# Reading a nanobody interface on a DUF4404 helical surface

An aspartate sits on a helix of our target, with glutamates nearby and small hydrophobic side chains a turn away on either side. It offers a binder a negative charge right beside a greasy surface. The target is a DUF4404 family protein from Nevskiaceae, possibly just one domain of it, and the binder is a nanobody of 121 residues.

Target sequence: MDRQRLHQDLTELRQELEGLPTDAEARQRLLALIRRIETRLDVPSAAESRESLVGGIDEAIAEFEVEHPRAALLLQRIVHTLSSMGI

Starting nanobody: QVQLQESGGGLVQAGGSLRLSCAASGTLSGLLRMGWYRQAPGKEREFVAAIFNSGSTLYADSVKGRFTISRDNAKNTVYLQMNSLKPEDTAVYYCAVRLLDPSTGIFYNYWGQGTQVTVSS

This is the structural model for those sequences.
């Protein structure tokens, strides 16, 4: 359930990307962040620490909070799900 | 249990400068960012600037190029250097910190009591 919920939230987050200009730096940063989350899910002992990943998610939350509140909400839900999974 | 104390506000003429300080104390484990918000009379509180644990910074468009956020790690203190001040910058400025409780994944936000900045024309 947690892994399935997380994949669903990541899918919705990718849909939010489609609402951004394709050449926007914000779009590329969010896509890179999604890849970092997916890497931590799929690779045991991933090199990036939990603290580093959550910090990056928080930077994205701050960046998108005003103009893209749904993306910020999805990112907050992702942090909660990652914590419940012990990741 | 985080305590935030802002200082450095005051009255300044347009074009002038002020430096705000915010000293943080208490239990700071899980700290993600420190930052500044402001609220003018009759308006909603708005984001001004943040500095993250990575050292990265973020600024509202209205203050880019005029304001600089920085941190003194030894003192757990964040600063906001405000240059080229305009009457539109008049507001109560609030220090804010964001923590994550790693066991629950819940974000916690703590706010200072605010410091008044008044920019006269």
């Amino acid at each position: 359930m947690d892994r399935q919920r997380l994949h669903q939230d990541l899918t919705e987050l990718r849909q939010e990307l489609e609402g951004l200009p394709t050449d926007a730096e914000a779009r590329q940063r969010l896509l890179a962040l999604i890849r970092r989350i997916e890497t931590r899910l799929d690779v045991p002992s991933a090199a990036e620490s939990r603290e580093s990943l959550v910090g990056g998610i928080d930077e994205a939350i701050a960046e998108f909070e005003v103009e893209h509140p749904r993306a910020a909400l999805l990112l907050q839900r992702i942090v909660h799900t990652l914590s419940s999974m012990g990741i | 249990q985080v305590q935030l104390q802002e200082s450095g506000g005051g009255l300044v003429q347009a074009g002038g400068s002020l430096r705000l300080s915010c000293a943080a104390s208490g239990t700071l484990s899980g700290l993600l960012r420190m930052g500044w918000y402001r609220q003018a009379p009759g308006k909603e509180r708005e984001f001004v600037a943040a500095i993250f644990n990575s050292g990265s910074t973020l600024y509202a468009d209205s203050v880019k190029g005029r304001f600089t956020i920085s941190r003194d790690n030894a003192k757990n203190t964040v600063y906001l250097q405000m240059n080229s001040l305009k009457p539109e910058d008049t507001a109560v400025y609030y220090c804010a910190v964001r923590l994550l409780d790693p066991s629950t994944g819940i974000f916690y936000n703590y706010w200072g009591q605010g410091t008044q900045v008044t920019v006269s024309s």

Numbering runs sequentially along each chain, without an antibody scheme. Every structure and every effect on binding described here is computed, not measured in an experiment.

The aspartate is the target's Asp58. In the starting model, the nanobody's Arg33 and Arg98 form salt bridges with it, and Leu32 rests against it. The CDR2 loop meets the target's Glu59 and Ala62, while CDR3 reaches Val54, Ile61, Gln76, Val79 and His80.

All replacements are in the nanobody. Each design is built on, and compared with, the reference: the best design up to that point, initially the starting nanobody.

## F52I+L100I

Phe52 in CDR2 lies against the target's Glu59 and Ala62, and Leu100 in CDR3 against Val54 and Val79. Both become isoleucine.

The predicted loss is large, and no reliable binding pose emerges. Isoleucine is hydrophobic too, but it branches close to the backbone and may fit these surfaces poorly. Either replacement, or both, could be responsible.

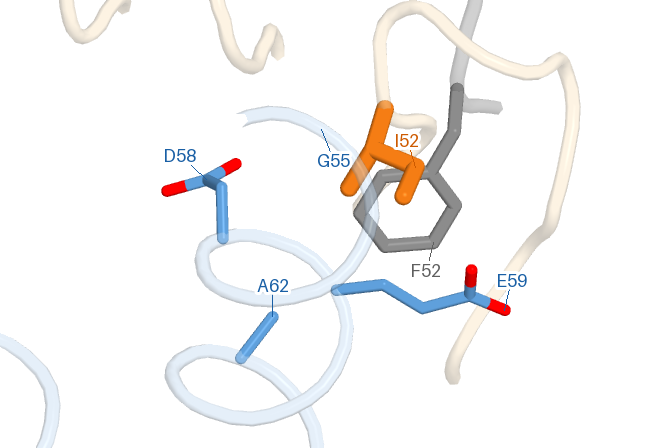
F52I beside Gly55, Asp58, Glu59 and Ala62, with the old side chain in gray, the new one in orange and target residues in blue. Dashes in these pictures mark polar contacts in a single prediction; the text counts only contacts that most of the models share.

## T104S

Thr104 in CDR3 makes a backbone hydrogen bond to the target's His80. Serine removes its methyl group.

Predicted affinity is essentially unchanged. Ser104 keeps the bond, as one might expect of a contact made through the backbone.

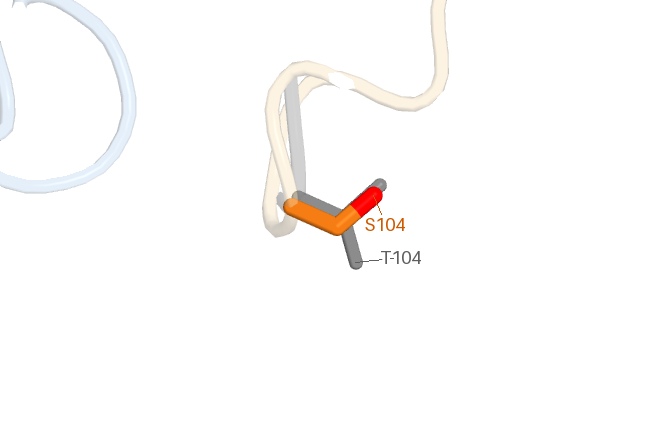
T104S, with no target residue near enough to draw.

## L32G

Leu32 in CDR1 leans on the target's Asp58. Glycine takes away the whole side chain.

Predicted affinity is far lower, and the complex cannot be modelled with confidence. Bulk here may cover the target helix or steady the loop carrying Arg33, and glycine would do neither.

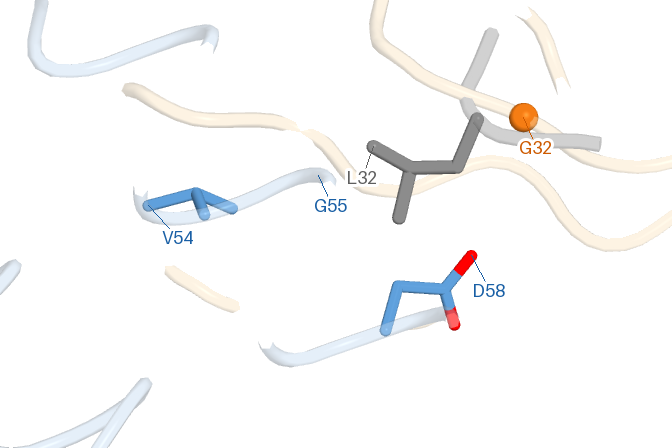
L32G with the target's Val54, Gly55 and Asp58.

## P102S

Pro102 in CDR3 only grazes the target's Arg50 and Ser83. Here it becomes serine.

The prediction hardly moves. Ser102 forms a backbone hydrogen bond to Ser83, but that bond apparently adds little, or is offset by the loss of proline's rigidity.

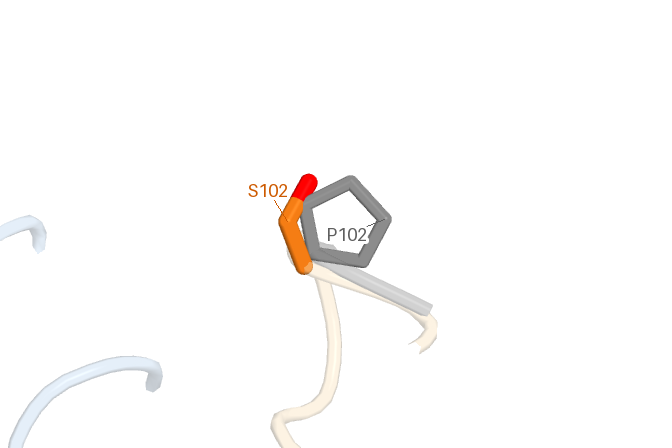
P102S, with no target residue within drawing range.

## L32D+S56N

Aspartate replaces Leu32, the neighbor of the target's Asp58. In CDR2, asparagine replaces Ser56, which just brushes Glu59.

The result is a large predicted loss, with no trustworthy pose. A negative charge beside Asp58, in place of a hydrophobic side chain, is a plausible cause, though this design alone cannot separate the replacements.

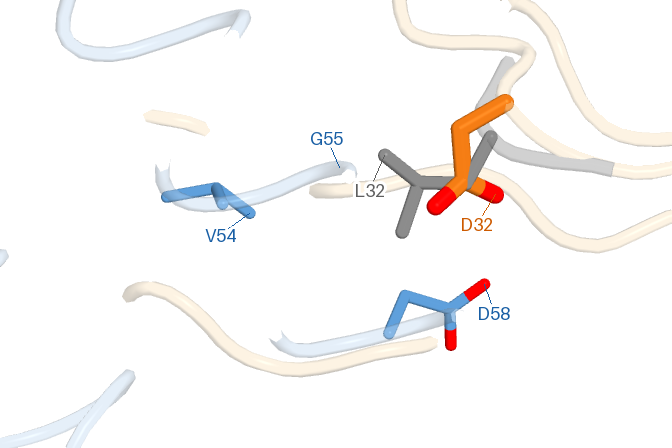
L32D laid onto the reference pose, with the target's Val54, Gly55 and Asp58.

## L32Y+S56N

This time tyrosine takes Leu32's place by the target's Asp58, again with asparagine for Ser56 at the edge of Glu59.

Predicted affinity stays about level. Tyr32 lies against Glu51, Val54 and Gly55, while Asn56 touches Glu59 and hydrogen-bonds to it. Elsewhere, the nanobody's Leu100 leaves Val54, and Phe107 trades Gln76 for Asp58, so gains and losses may cancel.

Since S56N is common to this design and the previous one, the gap between them comes from position 32. That position seems to need a bulky, uncharged side chain.

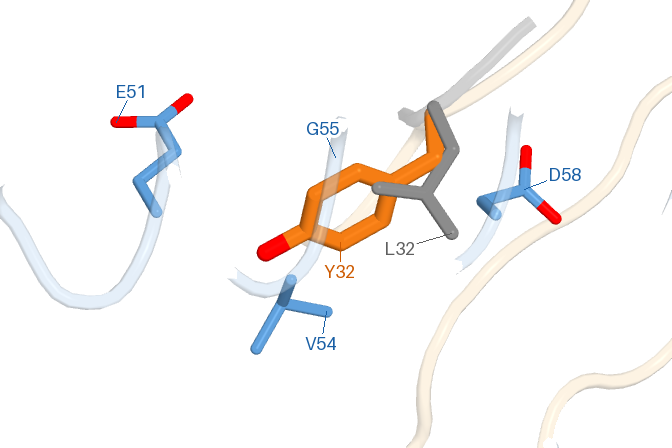
L32Y with the target's Glu51, Val54, Gly55 and Asp58.

## L100F

Leu100 rests on the target's Val54 and Val79. Phenylalanine puts an aromatic ring there.

Predicted affinity is higher, and L100F enters the reference. Phe100 touches the same valines, so the benefit probably lies in the quality of the fit: a broad, flat ring can cover this hydrophobic patch more fully than leucine.

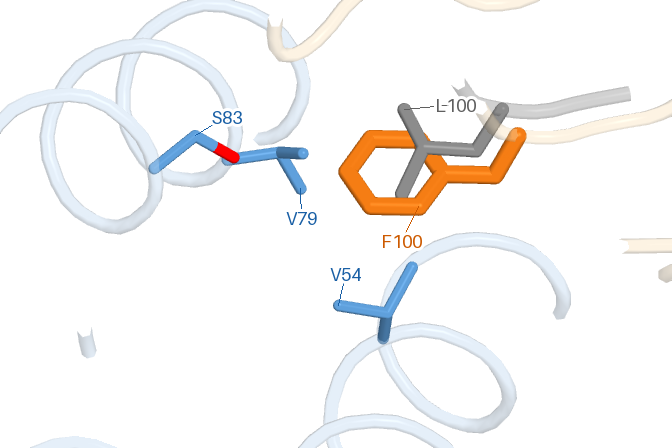
L100F with the target's Val54, Val79 and Ser83.

## P102Y

Pro102, still scarcely in contact with the target's Arg50 and Ser83, becomes tyrosine.

This brings a predicted gain, and the reference now carries L100F+P102Y. Tyr102 lies across Arg50, Glu51 and Val54 and makes a backbone hydrogen bond to Ser83, as does the nanobody's Gly105.

Serine at 102 also bonded to Ser83 without a predicted benefit, so the ring is the likelier contributor. Tyrosine suits such a mixed surface, covering valine and the carbon stems of charged residues while offering a polar tip.

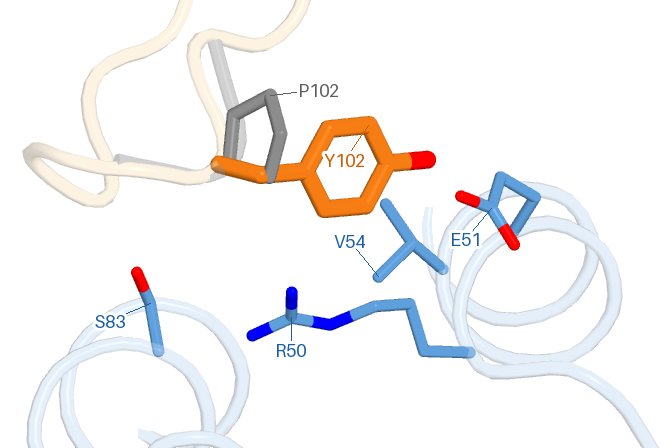
P102Y with the target's Arg50, Glu51, Val54 and Ser83.

## S103G

Ser103 in CDR3 makes only glancing contact with the target's Ser83. Glycine removes its side chain.

There is no appreciable change in predicted affinity. Gly103 stays just as marginal, suggesting that the serine contributes little. The reference keeps Ser103.

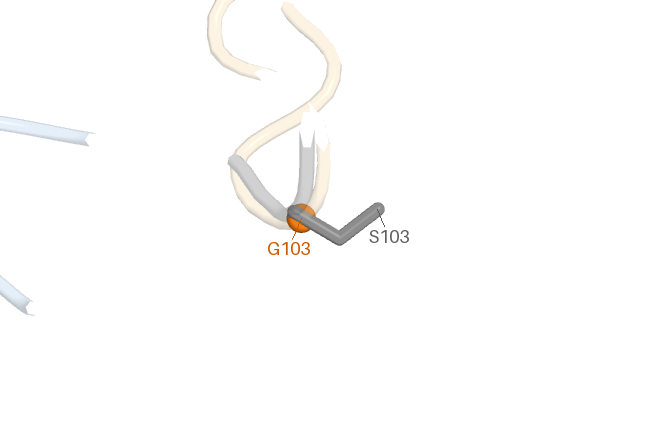
S103G, with no target residue close enough to show.

## T104S with Phe100 and Tyr102

In the current reference, Thr104 merely skims the target's His80 and Ser83. It again becomes serine.

Predicted affinity holds steady. Ser104 skims the same residues, so threonine's methyl group appears dispensable in both settings.

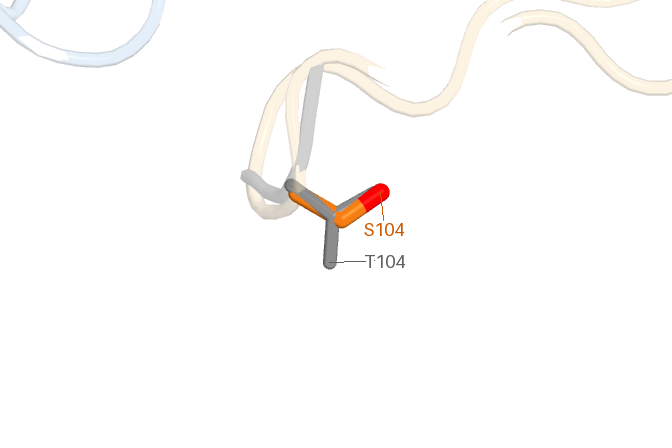
T104S, with no target residue lying near enough to appear.

## Y102K

Tyr102 covers the target's Arg50, Glu51 and Val54, with a backbone bond to Ser83. Lysine swaps the ring for a flexible, positively charged chain.

Predicted affinity is lower. Lys102 keeps the backbone bond but loses the packing, and no salt bridge to Glu51 appears. The nanobody's Leu32 picks up Val54, apparently too little to make up for the ring.

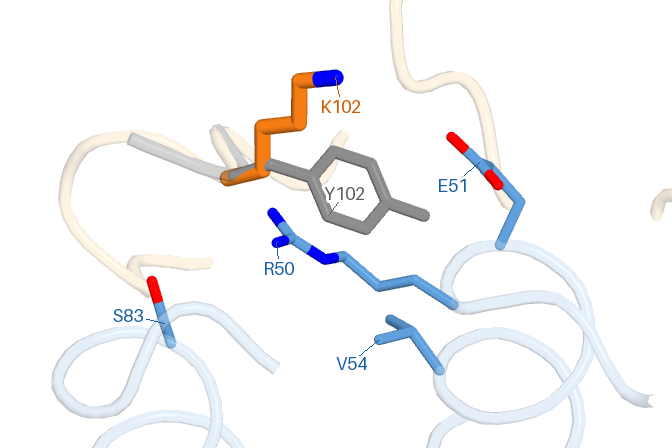
Y102K with the target's Arg50, Glu51, Val54 and Ser83.

## S56Y

Ser56 sits at the fringe of the target's Glu59. Tyrosine gives this CDR2 position much more bulk.

The design is predicted to bind about as well as the reference. Tyr56 settles against Glu59, and the nanobody's Phe52 adds contact with Asp58. These acidic side chains may simply offer little hydrophobic surface to bury.

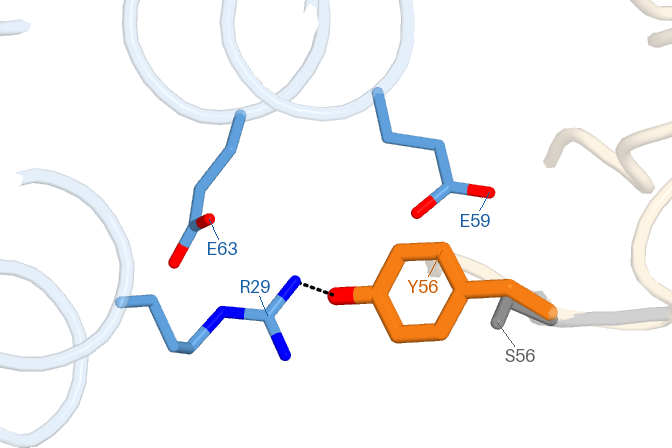
S56Y with the target's Arg29, Glu59 and Glu63.

## S56G

The same Ser56, lightly touching the target's Glu59, now shrinks to glycine.

Neither a gain nor a loss is predicted. Gly56 has no lasting contact with the target, while the nanobody's Leu32 gains one with Val54. With both tyrosine and glycine tolerated, position 56 looks peripheral, and the reference retains serine.

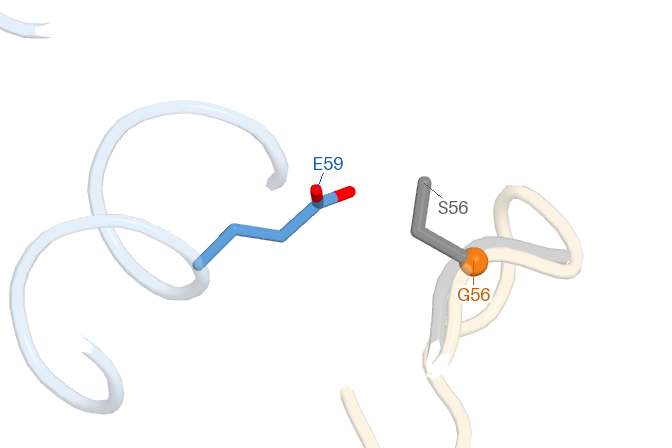
S56G with the target's Glu59.

## Y102S

Serine replaces Tyr102, whose ring spans the target's Arg50, Glu51 and Val54 and whose backbone bonds to Ser83.

A predicted loss follows. As with lysine, the backbone bond survives, the packing disappears and the nanobody's Leu32 gains Val54. Together these variants point to the ring as the source of tyrosine's advantage.

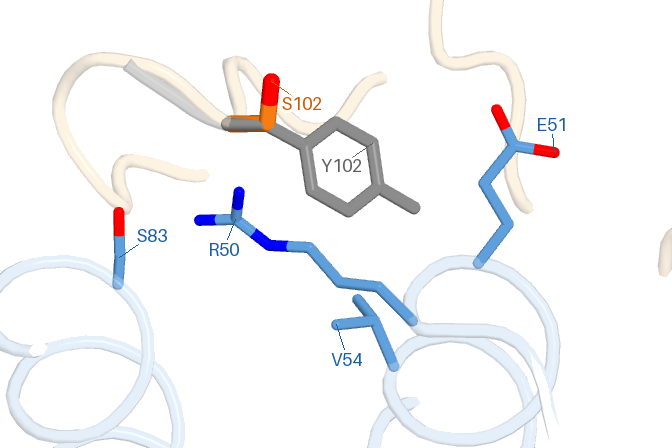
Y102S with the target's Arg50, Glu51, Val54 and Ser83.

## R33V+D101E

Arg33 in CDR1 forms a salt bridge with the target's Asp58, while Asp101 in CDR3 hardly reaches Ser83. They become valine and glutamate, respectively.

Predicted affinity falls sharply, and the model finds no dependable pose. Removing a positive charge from an acidic site is the natural suspect, but a contribution from D101E cannot be excluded.

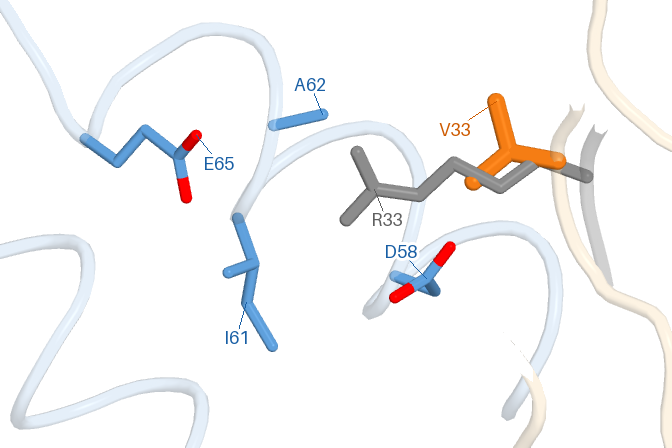
R33V with the target's Asp58, Ile61, Ala62 and Glu65.

## F100W

Phe100 in the reference contacts the target's Val54, Val79 and Ser83. Tryptophan enlarges the ring system.

Predicted affinity comes out lower. Trp100 touches Arg50 and Val54, giving up Val79 and Ser83. The nanobody's Tyr102 gains a hydrogen bond to Arg50 but loses its packing on Glu51 and Val54. Tryptophan seems too large for the space that phenylalanine fills, and probably disturbs its neighbor.

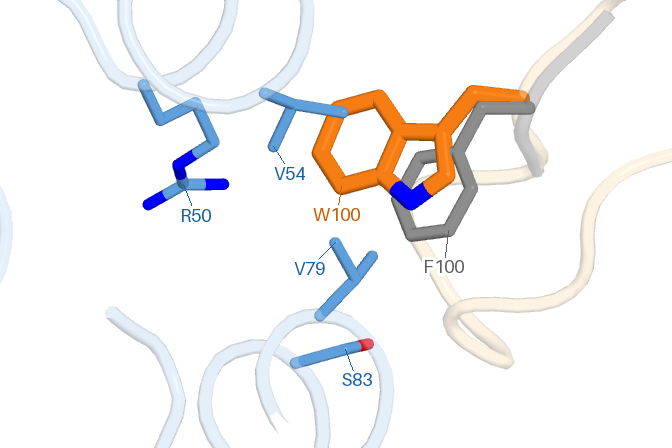
F100W with the target's Arg50, Val54, Val79 and Ser83.

## N53P+N109D

Neither Asn53 in CDR2 nor Asn109 in CDR3 has a persistent contact with the target. They become proline and aspartate, respectively.

Predicted affinity is higher, and both replacements join the reference. The new residues also stay clear of the target. However, the nanobody's Arg33 gains a salt bridge with Glu65, and Phe107 exchanges Gln76 for Asp58.

The effect is presumably indirect: proline might stiffen CDR2, or aspartate might reposition CDR3. The contacts do not settle the mechanism, and neither replacement is tested alone.

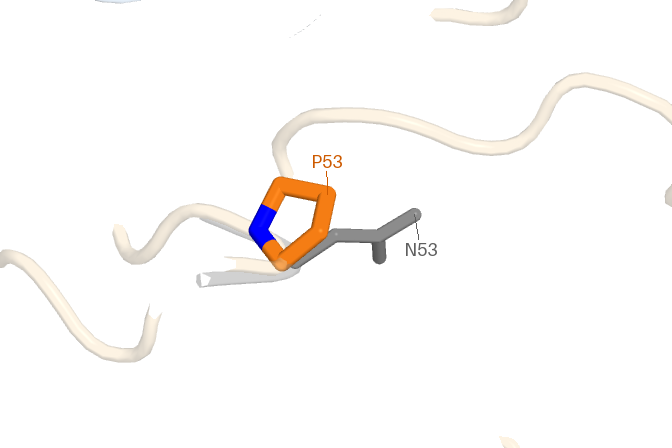
N53P, with no target residue near enough to be drawn.

## R33G

Arg33 now forms salt bridges with the target's Asp58 and Glu65 and lies against Ala62. Glycine removes its side chain.

The predicted loss is large, leaving no credible pose. This replacement isolates position 33 and supports the suspicion raised by R33V+D101E. Arginine's charge and reach probably anchor the nanobody on the acidic helix.

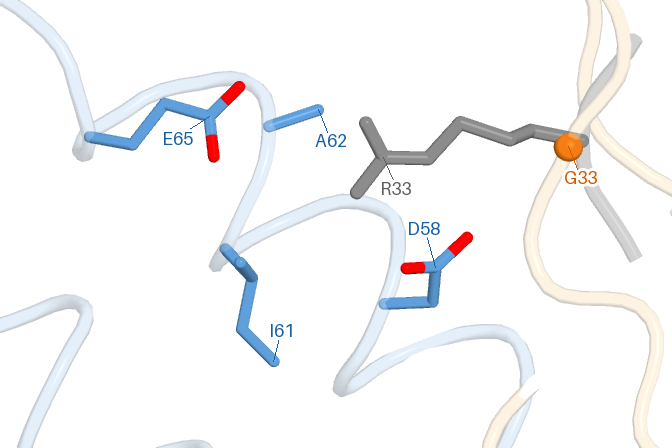
R33G laid onto the reference pose, with the target's Asp58, Ile61, Ala62 and Glu65.

## The resulting nanobody

The best design overall is N53P+L100F+P102Y+N109D. Its predicted affinity is far higher than that of the starting nanobody, and its interface is modelled with confidence.

Final sequence: QVQLQESGGGLVQAGGSLRLSCAASGTLSGLLRMGWYRQAPGKEREFVAAIFPSGSTLYADSVKGRFTISRDNAKNTVYLQMNSLKPEDTAVYYCAVRLFDYSTGIFYDYWGQGTQVTVSS

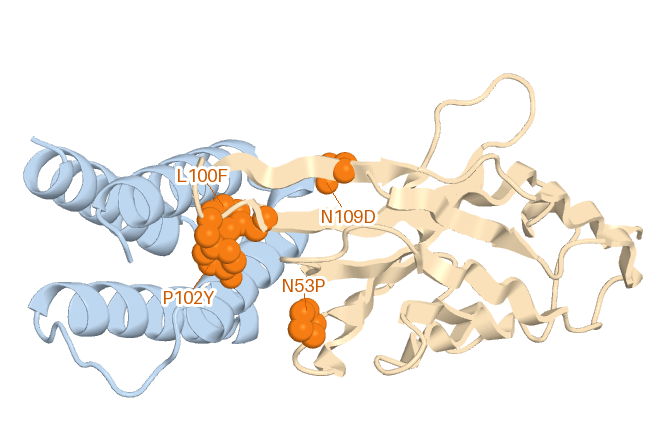
The whole final complex, with the target in pale blue, the nanobody in pale orange and side chains that differ from the start as orange spheres.

## What this target wants from a binder

The predictions favor positive charge facing the target's Asp58 and Glu65. The nanobody's Arg33 reaches both, and Arg98, never varied here, also pairs with Asp58. Next door, position 32 calls for uncharged bulk such as leucine or tyrosine.

They also favor aromatic rings of the appropriate size in CDR3: phenylalanine at 100 over the target's Val54 and Val79, and tyrosine at 102 over Arg50, Glu51 and Val54. Phe107 against Ile61 and Val79, and Phe52 against Glu59 and Ala62, extend the modelled packing, although their individual worth is untested. Pro53 and Asp109 are favored as a pair, while positions 56, 103 and 104 tolerate the replacements tried.

The predictions argue against removing Arg33, placing glycine or aspartate at 32, combining isoleucines at 52 and 100, enlarging Phe100 to tryptophan, or exchanging Tyr102 for lysine or serine.